The surface that this binder covers is a patch of β-strands and neighbouring loops on an SHSP domain-containing protein from Ignicoccus. The patch is rich in acidic side chains, with valines, prolines and an arginine among them. The binder is a nanobody, and positions are numbered sequentially along each chain rather than by an antibody scheme.

Target sequence: MVRVSPNGKAEPLHTVFDLPDRVEILIDLPLADEKSLTVSLYQKTLKVRAKLREKILIGGYEVEEYVKIMKIPEDVDEEYELEIVNREGPIVVIVFPKAARP

Starting nanobody: EVQLQESGGGLVQAGGSLRLSCAASGSISNIIAMGWYRQAPGKQREVVAVIYLRGRTYYVDSVKGRFTISRDNAKNTVYLQMNSLKPEDTAVYYCNVLIIGGGLRDEWGKGTLVTVSS

Folding the sequences together gives this model.
Amino acid sequence: MVRVSPNGKAEPLHTVFDLPDRVEILIDLPLADEKSLTVSLYQKTLKVRAKLREKILIGGYEVEEYVKIMKIPEDVDEEYELEIVNREGPIVVIVFPKAARP
Amino acid sequence: EVQLQESGGGLVQAGGSLRLSCAASGSISNIIAMGWYRQAPGKQREVVAVIYLRGRTYYVDSVKGRFTISRDNAKNTVYLQMNSLKPEDTAVYYCNVLIIGGGLRDEWGKGTLVTVSS
């Protein structure tokens, strides 16, 4: 479910696949401007932001930006791979290899 | 489209060694990981070892210390050095590549049989 707040931000839908060797995170950013996408990782906290190409109404609120903040699993390597899929309604794919731990 | 060619399987006695090779060709520019999976009779396919583009490796616990995955970037080839082989390692071994670009997907080789006799 897309969560919306009155400050013009929406939390996008996401899916997490936890596999033996990696974690895959898919974030759905419909109508986002891919050039505005930012991804940052700090202290195991992933932050993804993207502006919408134009304001839209979701649940009666004007939305102009997606913001996703989430903790990543402790057992992954923070060196991730990232891909933007489907430029018209971008999906961000992030792949975290699992850490080589004991 | 990516094509995978495995080689190096065969019959070996317990305690022996084998080296598997898998060469990737075709549309290889978006491969972010290469690896090996295995499937024994009556069991589900399981991951054995994976090597990522940036050098990160993964091994299933049952092969740690015995198997080593490596990659030759110039040849787009992944290797699995299998030492101290056990009868429990008997399986069809499949090469796998993880491709990012136009979506996230796997490509699979046809498999190579490894038989470890006691």

Every structure and binding effect described here is inferred by computation, and none has been measured. Each variant is built on, and compared with, the baseline, meaning the best design so far. At first this is the starting nanobody.

The mutation L104H falls in CDR3, where the binder's Leu104 rests against the target's Glu24, Val93 and Val95. The variant scores below the baseline. His104 keeps no steady contact with the target, probably because a polar ring is a poor partner for two valines.

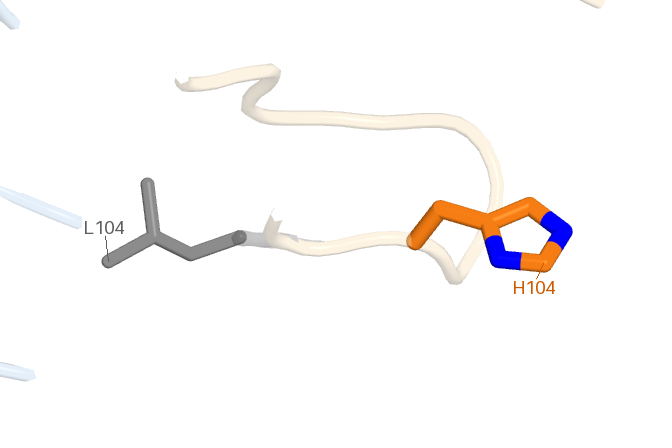
L104H, with the old binder laid onto the new pose, the old side chain in gray and the new in orange; target residues, blue in other close-ups, are too distant to be drawn. Only one of the repeated predictions is pictured each time, with dashes for its possible hydrogen bonds; the text goes by what most predictions agree on, which may be fewer bonds.

Also in CDR3, Leu98 lies against the target's Arg22, and L98W turns it into tryptophan. This variant is predicted to bind far more weakly, and it has no reliable placement on the target. A large indole may not fit the space beside Arg22, although without a trustworthy structure that is conjecture.

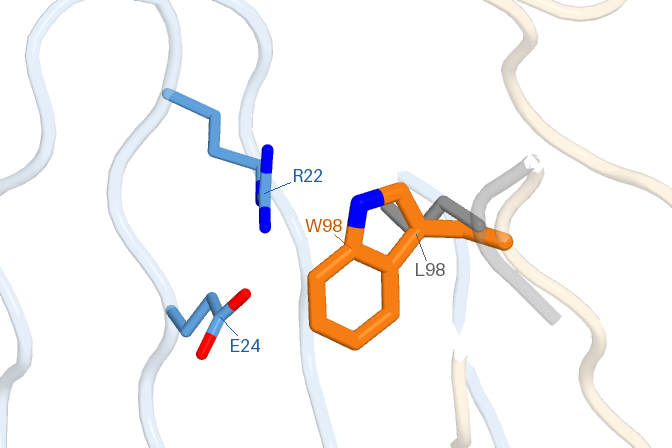
L98W laid onto the baseline pose, with target Arg22 and Glu24.

L104M exchanges the leucine over the target's Glu24, Val93 and Val95 for another hydrophobic residue. It underperforms badly in silico, and no convincing complex emerges. Taken with the histidine result, this suggests that the site favors leucine's branched shape as well as its nonpolar character.

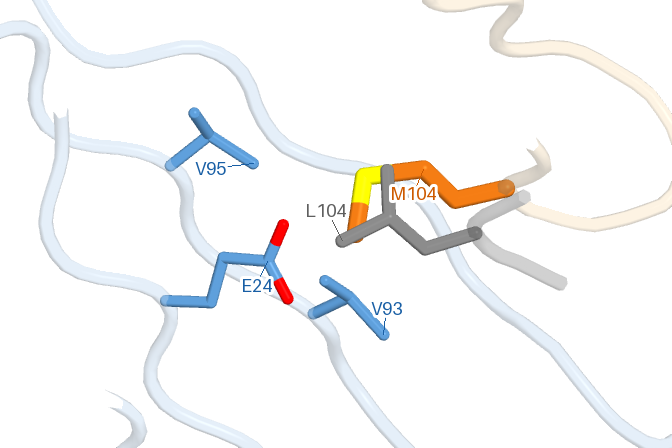
L104M with target Glu24, Val93 and Val95.

I32R and T57A come together. Ile32, in CDR1, contacts the target's Glu81 and Val95, while Thr57, in CDR2, only grazes the target's Ala100. The pair scores below the baseline, with the binder's position left uncertain. Arginine might seem a good match for Glu81, but it would also bring a charge near Val95. Either mutation could be responsible.

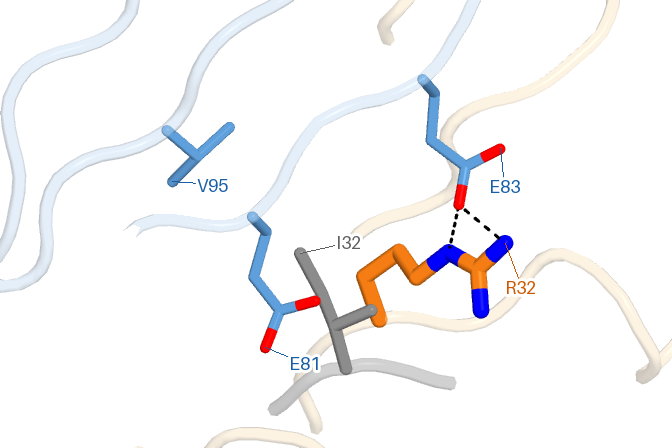
I32R with target Glu81, Glu83 and Val95.

The next variant combines R56G with L98I. Arg56 of CDR2 forms a salt bridge with the target's Asp77 and lies along its Ala99 and Ala100, and binder Leu98 meets target Arg22. Predicted binding is much weaker, and the model finds no dependable arrangement. Losing the salt bridge and moving the side-chain branch at position 98 are both possible costs, which this variant cannot separate.

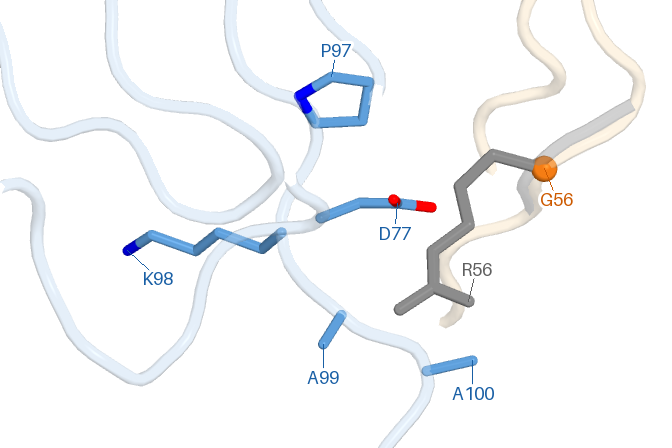
R56G laid onto the baseline pose, with target Asp77 and Pro97 through Ala100.

G101N adds a small polar side chain to a CDR3 glycine that just brushes the target's Glu83. The variant scores about level with the baseline and is not kept. Asn101 makes the same marginal contact, so the position appears to have room for a side chain, though this one adds nothing evident.

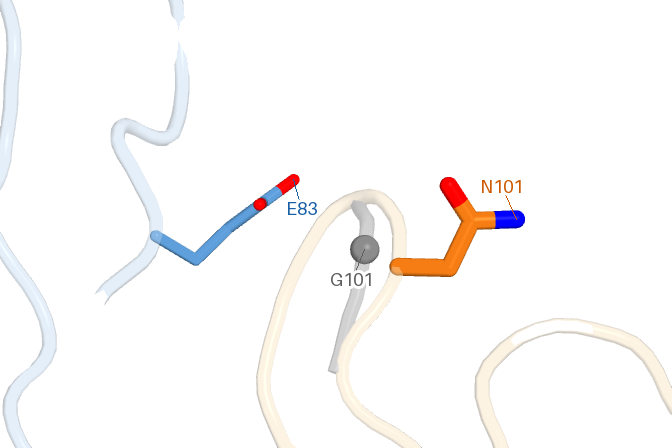
G101N with target Glu83.

Y58R is paired with G103L. The binder's Tyr58 covers Pro20 and Asp21 in a target loop, and its Gly103 is only just in reach of target Val85. The result falls far below the baseline, without a credible binding geometry. Aromatic rings often sit well on proline, and arginine may not reproduce that fit. Alternatively, leucine may restrict a CDR3 conformation that glycine allows.

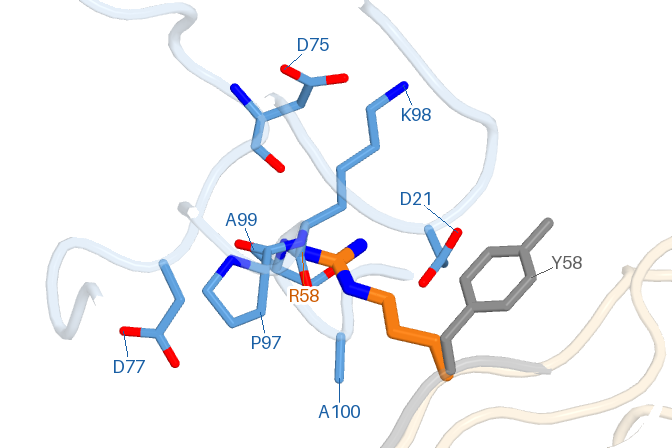
Y58R laid onto the baseline pose, with target residues including Asp21, Asp75 and Asp77.

R56M and L104R remove one arginine and introduce another. In the baseline, Arg56 pairs with target Asp77, and Leu104 covers target Glu24, Val93 and Val95. This combination is predicted to bind far more weakly, and its orientation on the target is unresolved. A charge over the valines would plausibly be costly, given the other results at position 104, but the methionine may contribute too.

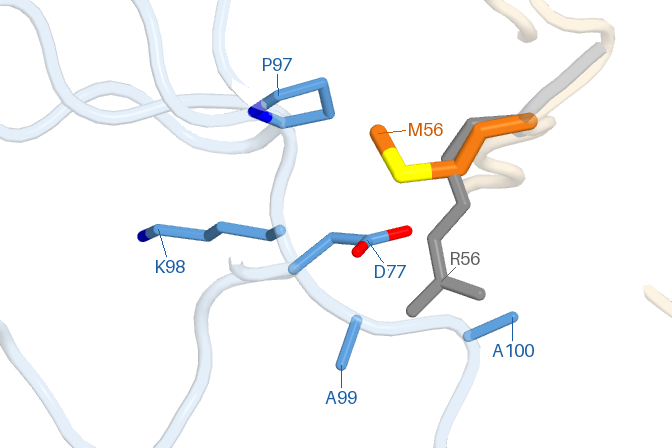
R56M laid onto the baseline pose, with target Asp77 and Pro97 through Ala100.

Two CDR2 mutations, V50A and R54Y, alter the valine that touches target Asp21 and the arginine that forms a salt bridge with target Glu81. In silico the variant underperforms by a wide margin and cannot be placed with confidence. Tyrosine cannot replace the charge pairing, and alanine fills less space than valine, so both may weaken the modelled interface.

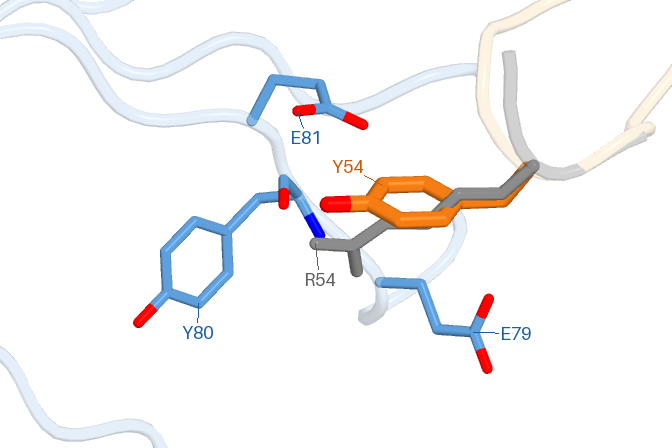
R54Y laid onto the baseline pose, with target Glu79, Tyr80 and Glu81.

R54G changes the same partner of target Glu81, this time alongside G103E at the glycine that skims target Val85. The variant scores far below the baseline, and its contacts cannot be read reliably. Together the mutations remove a positive charge and add a negative one, which probably suits this acidic surface poorly.

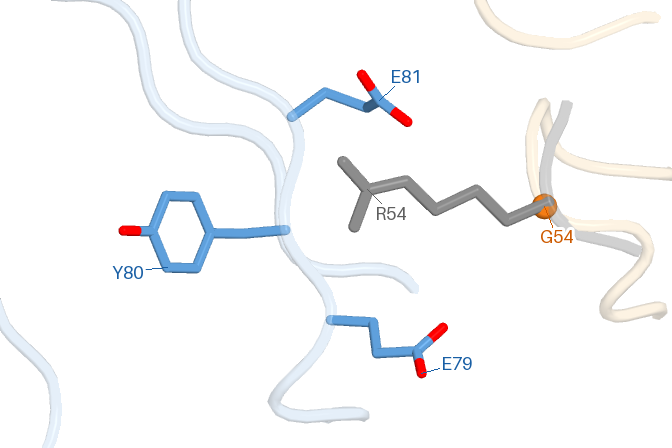
R54G laid onto the baseline pose, with target Glu79, Tyr80 and Glu81.

I32H and G101H introduce two histidines, one for the isoleucine on target Glu81 and Val95 and one for the glycine at the edge of target Glu83. Much weaker binding is predicted, with no well-defined complex. Since position 101 tolerates asparagine, suspicion falls more on position 32, but neither histidine is tested alone.

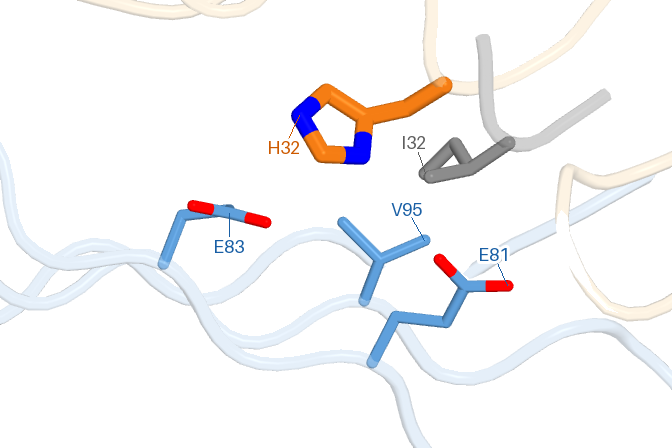
I32H with target Glu81, Glu83 and Val95.

I32L on its own swaps the side chain facing target Glu81 and Val95 for its isomer. The variant underperforms the baseline in silico. Leu32 still touches both residues, so the contacts do not explain the loss. Isoleucine's branch close to the backbone may give a better local fit.

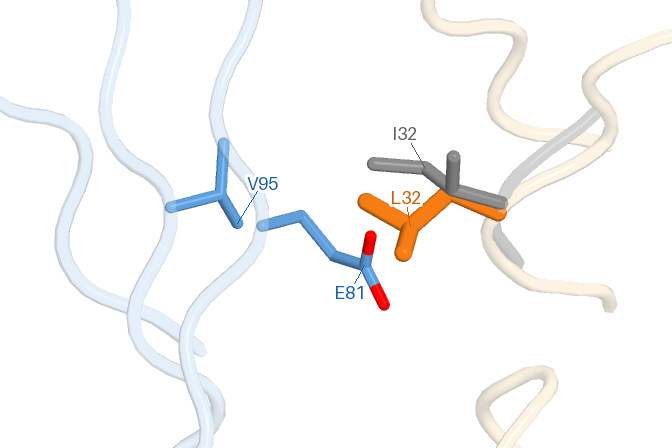
I32L with target Glu81 and Val95.

I32N and L98D place polar groups where Ile32 meets target Glu81 and Val95 and where Leu98 meets target Arg22. This variant scores far below the baseline and lacks a trustworthy bound structure. Aspartate could in principle pair with Arg22, but arginine also offers a hydrocarbon stem, and nonpolar packing at one or both sites may matter more.

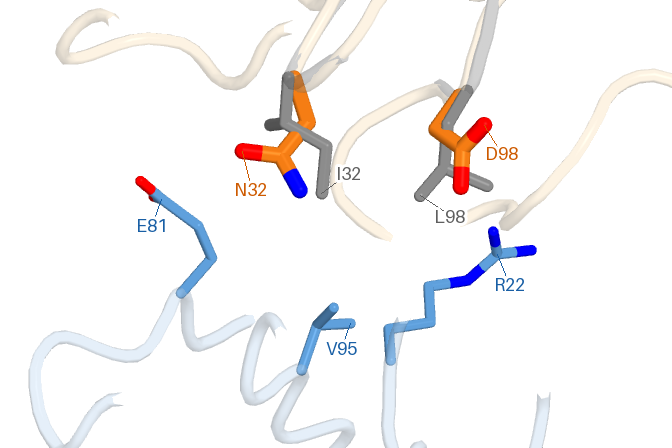
I32N and L98D laid onto the baseline pose, with target Arg22, Glu81 and Val95.

Y52W arrives with G101R. Tyr52 of CDR2 hydrogen-bonds to both the backbone and the side chain of target Asp21 and leans on target Arg22 and Pro97, while Gly101 lightly touches target Glu83. The variant is predicted to bind more tightly, and both mutations enter the baseline. Trp52 gives up those hydrogen bonds but spreads across the target's Asp21, Arg22, Val95 and Pro97. Arg101 hardly reaches Glu83. The broader ring is a plausible source of the gain, though extra positive charge near an acidic strand could also help.

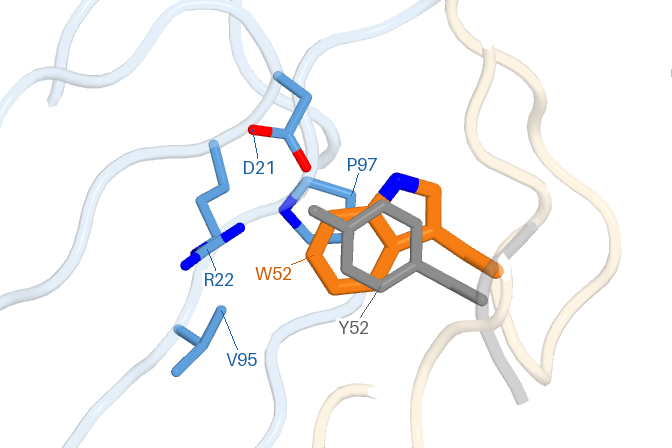
Y52W with target Asp21, Arg22, Val95 and Pro97.

On this baseline, A33G changes a CDR1 residue with no consistent target contact, and T57I changes a residue whose backbone now hydrogen-bonds to that of target Ala100. The pair outperforms the baseline in silico, and both are carried forward. Neither Gly33 nor Ile57 holds a steady contact in this model, although the binder's framework residue Val47 gains one with target Asp21. The contacts leave the gain largely unexplained; a small shift in how the binder sits is one possibility.

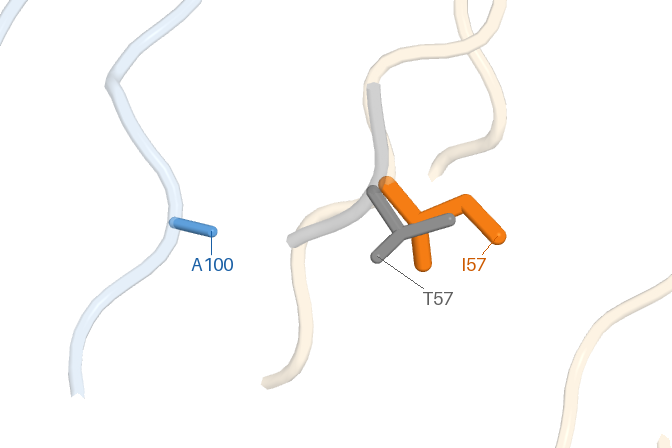
T57I with target Ala100.

R56G now appears alone, removing the side chain that forms a salt bridge with target Asp77 and rests on target Ala99. It scores above the baseline and is kept. Gly56 only grazes Ala99. Elsewhere, the binder's Ile100 gains contact with target Val93, while its Trp52 loses contact with target Val95. The salt bridge is evidently dispensable here, and glycine may let the binder settle differently. This casts suspicion on L98I in the earlier pairing, although the baseline has since changed, including at neighbouring position 57.

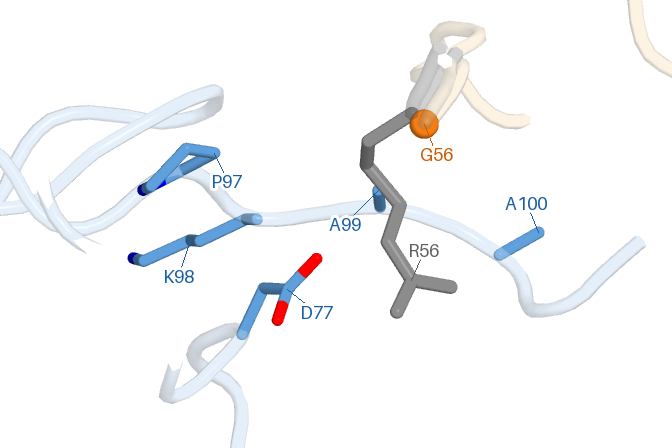
R56G with target Asp77 and Pro97 through Ala100.

R101V and G102D alter adjacent CDR3 residues. Arg101 by now lies against target Glu83, and the backbone of Gly102 hydrogen-bonds to the same glutamate. The variant is predicted to bind more weakly and is set aside. Asp102 keeps the backbone bond, but Val101 scarcely meets Glu83, and binder Ile100 loses target Val93. Removing a positive charge and adding a negative one beside a glutamate is a likely cause.

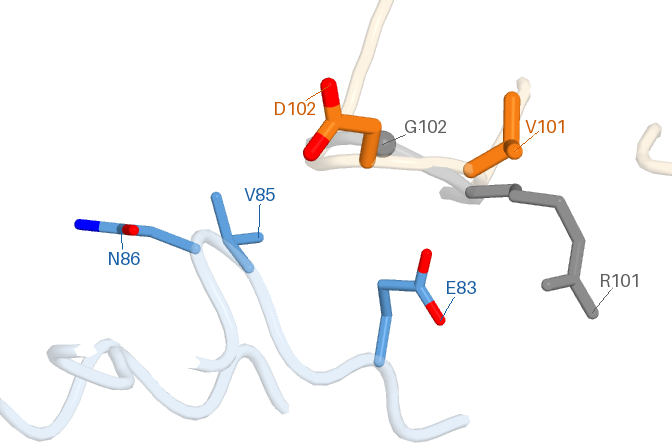
R101V and G102D with target Glu83, Val85 and Asn86.

The best design overall carries A33G, Y52W, R56G, T57I and G101R. It scores far above the starting nanobody, and its interface is predicted with confidence.

Final nanobody: EVQLQESGGGLVQAGGSLRLSCAASGSISNIIGMGWYRQAPGKQREVVAVIWLRGGIYYVDSVKGRFTISRDNAKNTVYLQMNSLKPEDTAVYYCNVLIIRGGLRDEWGKGTLVTVSS

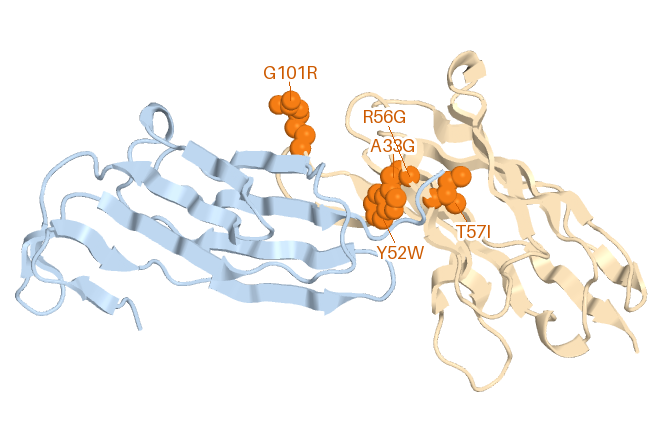
The final complex, with the target in pale blue, the binder in pale orange and the side chains that differ from the start as orange spheres.

Against this target, the predictions favor branched hydrophobic side chains over the strands. Binder Ile32 sits on target Glu81 and Val95, Leu98 on Arg22, and Leu104 on Glu24, Val93 and Val95. Shape seems to matter, since even I32L and L104M lose ground. Binder Ile100, never mutated, extends this layer across target Glu81, Leu82, Glu83 and Val93.

Around the target's Pro20 and Asp21, the favored binder presents valines and aromatic rings: Val47, Val50, Tyr58 and Trp52. In the final model, Trp52 also covers target Arg22 and Pro97 and hydrogen-bonds to the backbone of target Lys98. The binder's own backbone bonds to target Ala100 from Ile57 and to target Glu83 from Gly102, while position 56 does better in this setting with no side chain.

Positive charge appears in the best design at binder Arg54, paired with target Glu81, and at Arg101, beside target Glu83, although neither is tested in isolation. The predictions argue against adding acidic residues to CDR3, and against polar or bulky replacements at binder positions 32, 98 and 104.